The starting design is an antibody Fv modelled against cytochrome b5 from Clostridium. Every structure here, and every gain, loss or tie, is a computed estimate rather than a measurement.

Target sequence: MPTEFTINELQKYNGRNGMAALVAINGTVYDVADVKAWQNGVHFGVMAGKDVTKAFLNCHSENKDKILSNLRVVGTLID

Starting design: VH: QVQLQESGPGLVKPSETLSLTCSISGVSINGRYWSWIRQSPGKGLEWIGYIFHASITNYNPSLKSRLTISVDTSKNQFSLKITSVTAADTAVYYCASSGRSLRGGLDYWGQGTPVTVSS VL: EIVLTQSPATLSVSPGGRASLSCRASQSVGNFLSWYQQKPGQAPRLVIYGADKRGTDISPRFSGSRSGTDFNLTISRMQSGDFAVYFCQQASELQETFGQGTKLEIK

Numbering is sequential along each chain. Binder residues carry VH or VL, and all others belong to the target.

CDR-H2 lies against F5, Y13 and the G18–A20 loop. VH Y33 hydrogen-bonds to D31 and rests on R72 and V74, while VH R100 forms a salt bridge with D31. VL follows the stretch from N70 to G75, with VL E96 pairing with R72. Each mutant is compared with its parent, the leading design at that point.

## VH 33 and 52

What happens with VH Y33M in CDR-H1 and VH F52S in CDR-H2? Predicted affinity decreases sharply. The parent's rings meet A20, D31, R72 and V74, but the mutant cannot be placed reliably, so its contacts are unknown. Losing both aromatics plausibly removes too much support.

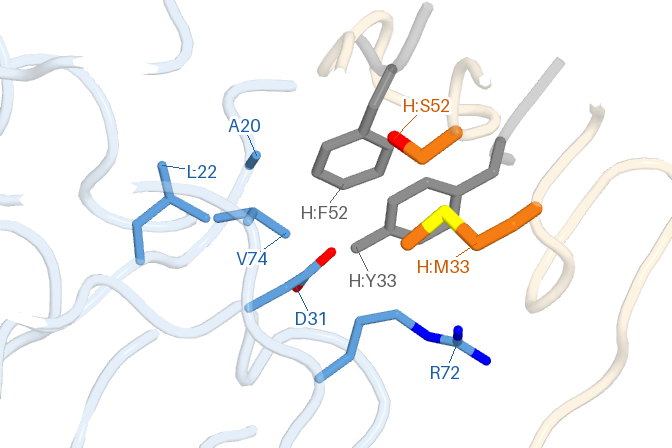
VH Y33M and F52S near A20, D31, R72 and V74, with old side chains gray, new ones orange and target residues blue. Dashes in these pictures mark polar contacts in a single prediction; a bond that most other predictions lack is treated as absent in the text.

## VH 56 and 100

How do VH I56V and, in CDR-H3, VH R100K fare? The mutant ranks far lower. Valine still touches F5 and Y13, but lysine keeps only A33, giving up arginine's contact with A20 and salt bridge to D31. Matching the charge may not replace arginine's broad, forked tip, though either swap could contribute.

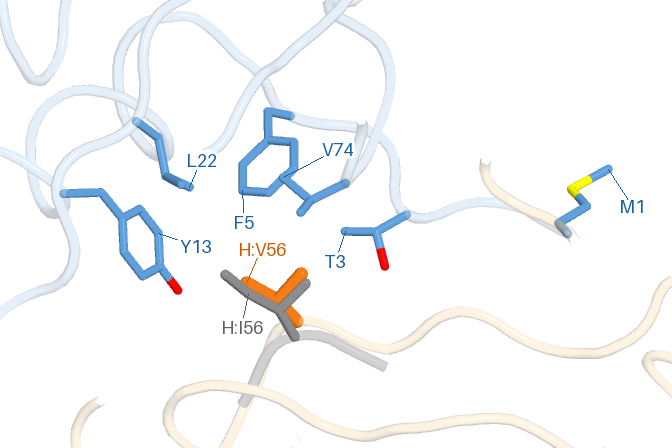
VH I56V near F5 and Y13.

## VH 52 and VL 92

What about VH F52L with VL S92Q in CDR-L3? These swaps are expected to enhance affinity, and the mutant becomes the parent. Serine only grazed V73, whereas glutamine lies against S69, hydrogen-bonds to the L71 backbone and pairs its own backbone with V73's. VL A91 also gains a backbone bond to R72. These gains seem to outweigh leucine's reduced contact with A20 and D31, and the lost bond from VH H53 to G18.

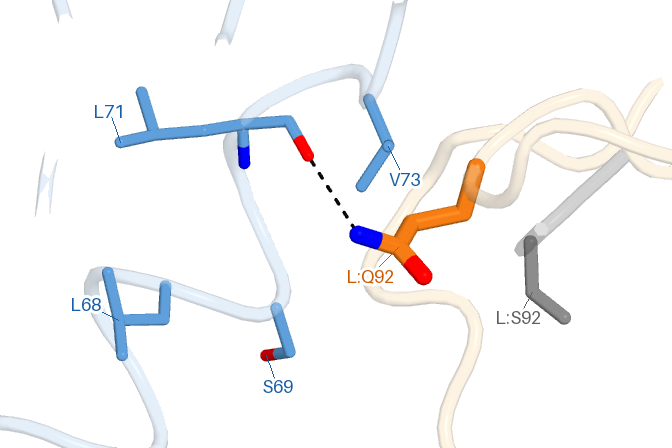
VL S92Q near S69, L71 and V73.

## VH 50 and 101

Where do VH Y50D in CDR-H2 and VH S101G in CDR-H3 lead? The modelled interaction gets weaker. Tyrosine brushed R72, V73 and V74, and aspartate brushes only R72, forming no salt bridge. Glycine, like serine, hardly meets D34. VH R103 loses its bond to the N70 backbone, perhaps because glycine loosens the loop.

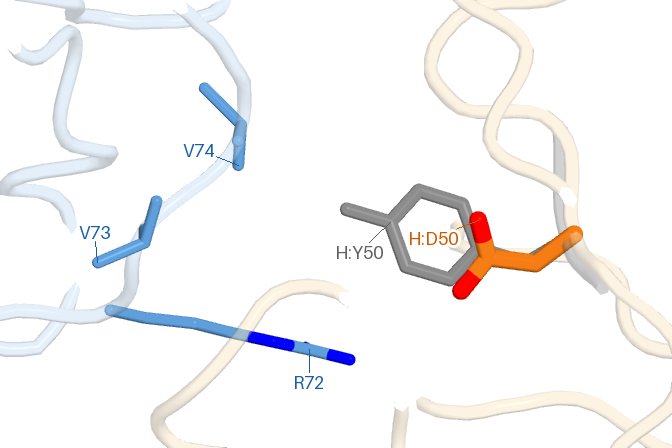
VH Y50D near R72, V73 and V74.

## VH 33 and VL 29

What follows from VH Y33V with VL V29L in CDR-L1? The pair is expected to reduce affinity greatly. Valine at VH 33 loses the D31 bond and the V74 contact and scarcely reaches R72, while VH H53 leaves Y13. VL 29 skims S69 either way, so the missing tyrosine is the likelier cause.

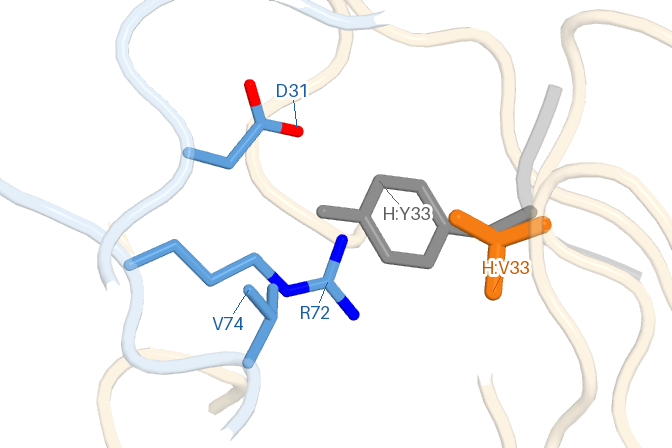
VH Y33V near D31, R72 and V74.

## VH 103, VL 28 and 96

How does the design take VH R103Q, VL S28G and VL E96Y? It ranks lower. Glutamine drops arginine's bond to the N70 backbone, and glycine loses a faint touch on S69. Tyrosine hydrogen-bonds to R72, but without glutamate's charge attraction. The VL A91 bond to R72 and the VL Q92 contact with S69 also go, so the cost may be shared.

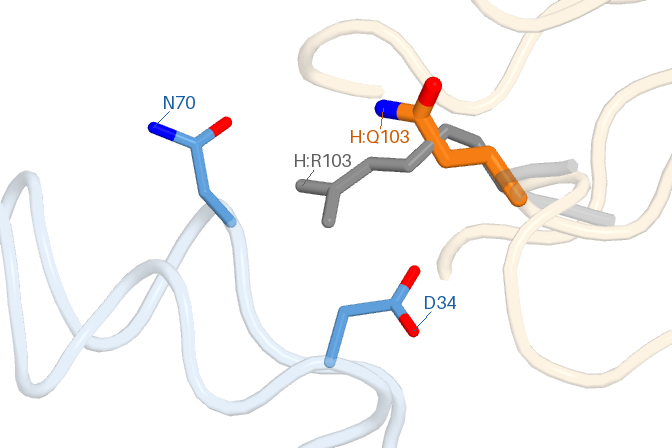
VH R103Q near D34 and N70.

## VH 53, VL 31 and 96

What do VH H53I, VL N31H and VL E96Q do together? Predicted affinity decreases. Histidine at VH 53 nestled against Y13, M19 and A20 and bonded to the A20 backbone, while isoleucine merely skims that loop. Neutral glutamine gives up the R72 salt bridge. A new bond from VL H31 to N70 apparently cannot make up for these losses.

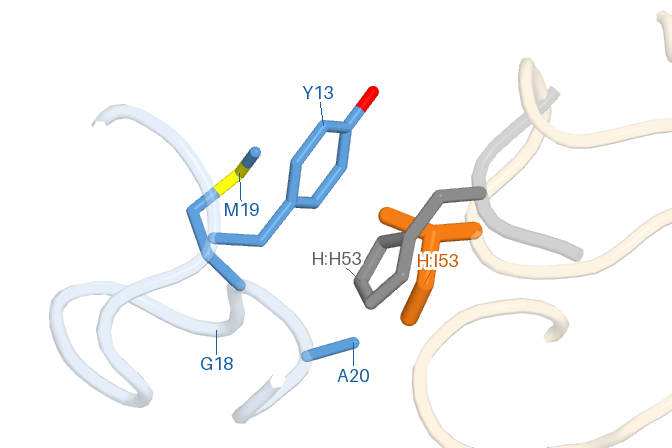
VH H53I near Y13, G18, M19 and A20.

## VH 53 and 104

And VH H53L with VH G104Q in CDR-H3? The modelled interaction gets much weaker. Leucine keeps M19 and A20 but loses Y13, and its side chain cannot hydrogen-bond to the A20 backbone. Glutamine, like glycine, only grazes R72, and VH R103 lets go of N70. The results so far suggest that VH 53 needs a polar group.

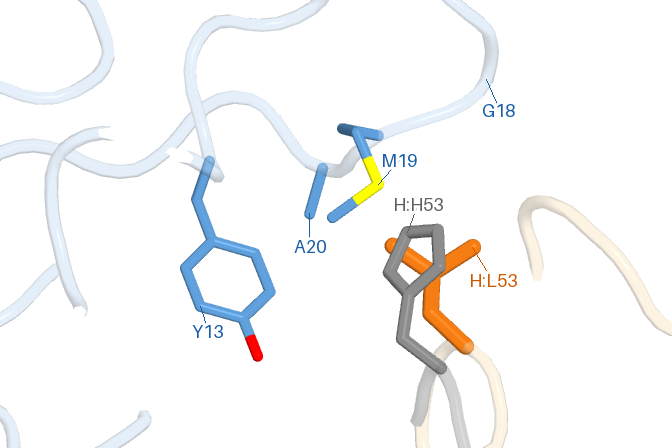
VH H53L near Y13, G18, M19 and A20.

## VH 50, 52 and 56

What comes of VH Y50W, L52I and I56G, all in CDR-H2? The mutant ranks far below its parent. Tryptophan gains firmer contact with V74, and VH 52 stays marginal. Glycine, however, abandons the T3, F5 and Y13 surface that isoleucine covered, and VH H53 loses Y13 and A20. Stripping this hydrophobic side chain probably unsettles the loop.

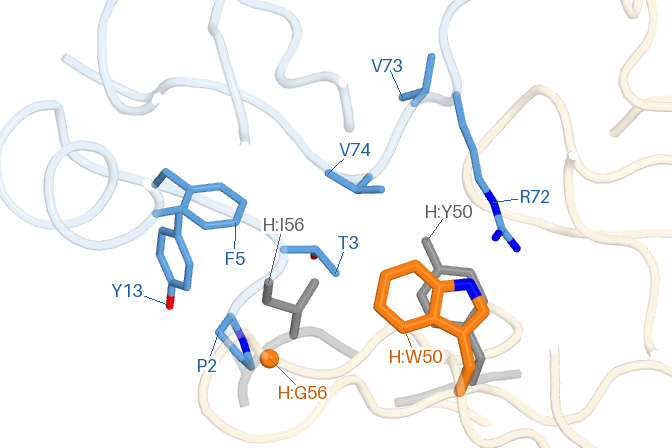
VH I56G and Y50W near T3, F5, Y13 and V74.

## VH 104 and VL 32

How about VH G104T with VL F32V in CDR-L1? Predicted affinity decreases steeply. Threonine gains contact with D34, but valine only brushes N70, where phenylalanine spanned N70, L71 and R72. VH H53 also slips from Y13 and A20. The ring's breadth likely helps seat the binder.

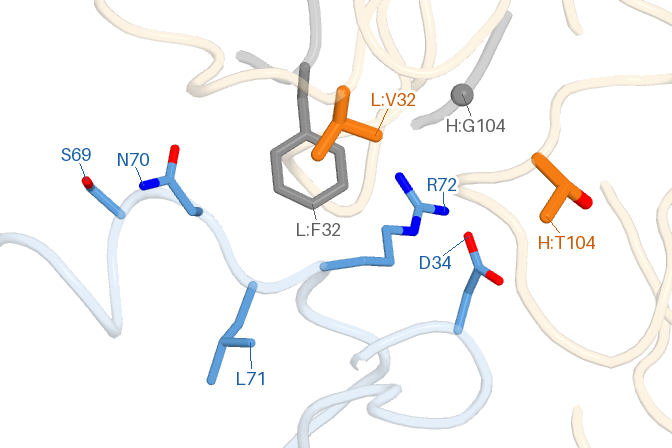
VL F32V and VH G104T near D34, N70, L71 and R72.

## VH 33, 55 and VL 91

What is the effect of VH Y33F, VH S55D and VL A91Q? They are expected to reduce affinity markedly. In the parent, these positions hydrogen-bond to D31, Y13 and R72, respectively. The mutant has no trustworthy binding geometry to compare. Phenylalanine lacks the hydroxyl that suits D31, but the other swaps could matter as much.

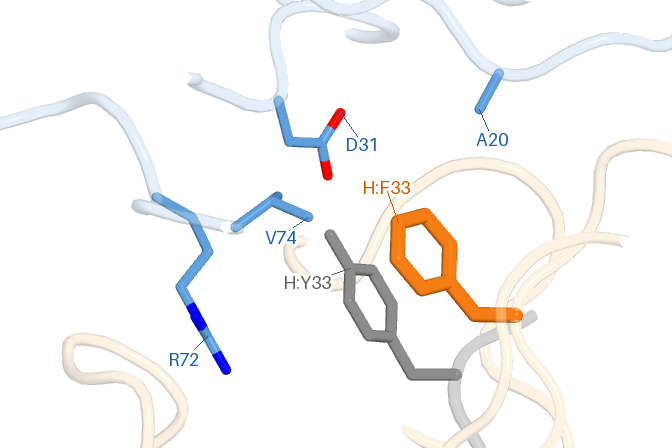
VH Y33F near D31, R72 and V74.

## VH 53, 55 and 57

Where do VH H53Q, S55R and T57V leave the design? The modelled interaction gets stronger, and all three swaps carry forward. Glutamine keeps Y13 and M19 and bonds to the backbone of G18 as well as A20, which suits an amide and may explain the gain. Arginine gives up serine's bond to Y13 and sits near the like-charged K12, so it is no obvious help. Valine retains the backbone bond to T3.

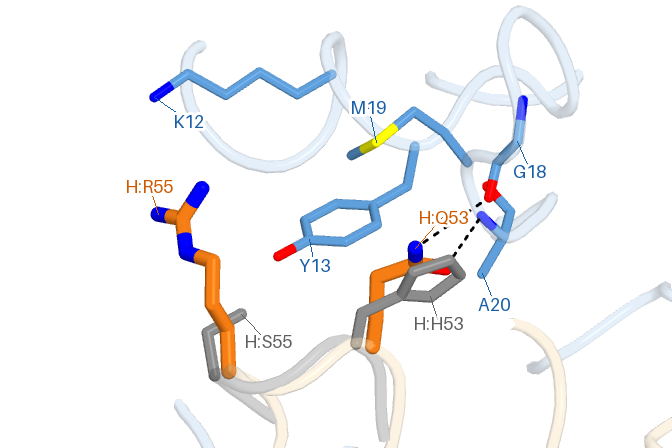
VH H53Q and S55R near K12, Y13, G18 and A20.

## VH 55 and 104

What do VH R55M and VH G104W bring? Predicted affinity is essentially unchanged, so the parent stays. Methionine removes the charge near K12 and grazes Y13. Tryptophan spreads over D31, A33, D34 and R72, hydrogen-bonding to D34. Yet VH R100 loses A20 and its D31 salt bridge, and VH R103 loses its N70 bond, so gains and losses seem to cancel.

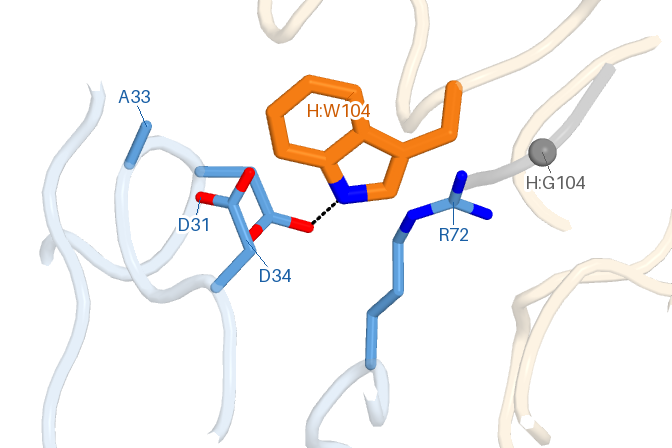
VH G104W near D31, A33, D34 and R72.

## VH 33 and VL 91

How does VH Y33V fare alongside VL A91F? This mutant ranks much lower. Valine again forfeits D31 and V74. Phenylalanine leans on R72 but lacks alanine's backbone bond to it, and bonds from VH R103 to N70 and VL S28 to S69 disappear. The repeated pattern points to the tyrosine, although it is never swapped alone.

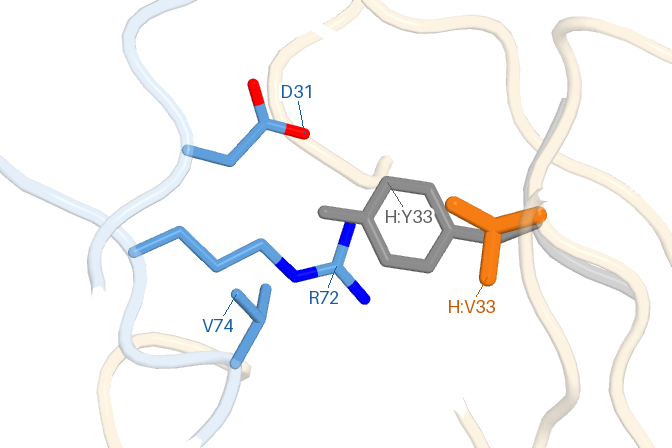
VH Y33V beside D31, R72 and V74.

## VL 93 and 94

What results from VL E93Q and VL L94A in CDR-L3? Predicted affinity increases, and both swaps are kept. Glutamine grazes V73 as glutamate did. Alanine retains P2 and V73 but loses V74, while framework residue VH K64 gains a bond to the M1 backbone. Less bulk may let the binder settle differently, but the contacts do not clearly explain the gain.

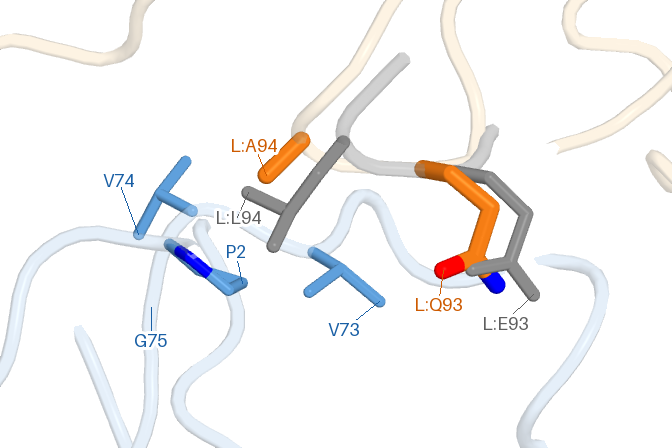
VL L94A and E93Q near P2, V73 and V74.

## What this target wants

The best design carries VH F52L, H53Q, S55R and T57V with VL S92Q, E93Q and L94A. It ranks far higher than the start, and its interface is predicted with confidence.

Final design: VH: QVQLQESGPGLVKPSETLSLTCSISGVSINGRYWSWIRQSPGKGLEWIGYILQARIVNYNPSLKSRLTISVDTSKNQFSLKITSVTAADTAVYYCASSGRSLRGGLDYWGQGTPVTVSS VL: EIVLTQSPATLSVSPGGRASLSCRASQSVGNFLSWYQQKPGQAPRLVIYGADKRGTDISPRFSGSRSGTDFNLTISRMQSGDFAVYFCQQAQQAQETFGQGTKLEIK

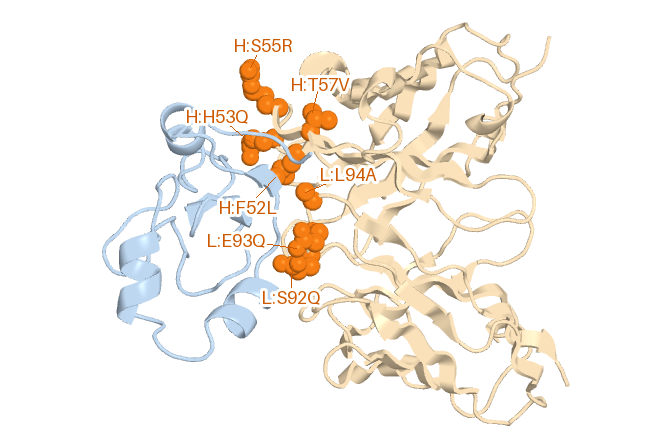
The final complex, target pale blue and binder pale orange, with side chains that differ from the start as orange spheres.

Because swaps always come in groups, each position's role is an inference. The predictions favor tyrosine at VH 33, reaching D31, R72 and V74, and a broad ring at VL 32 over N70–R72. They favor glutamines at VH 53 and VL 92 to bond with target backbone, hydrophobic isoleucine at VH 56 over F5 and Y13, and glutamate at VL 96 opposite R72. Arginines suit VH 100 and 103. In the final model, the first rests on A20 and A33, and the second pairs with D34 and bonds to N70. A small side chain suffices at VL 94.

The predictions argue against replacing VH Y33, shrinking VH I56 or VL F32, making VH 53 purely hydrophobic, or neutralizing VL E96. Added bulk at VH 104 brings no net predicted gain in the combinations tried.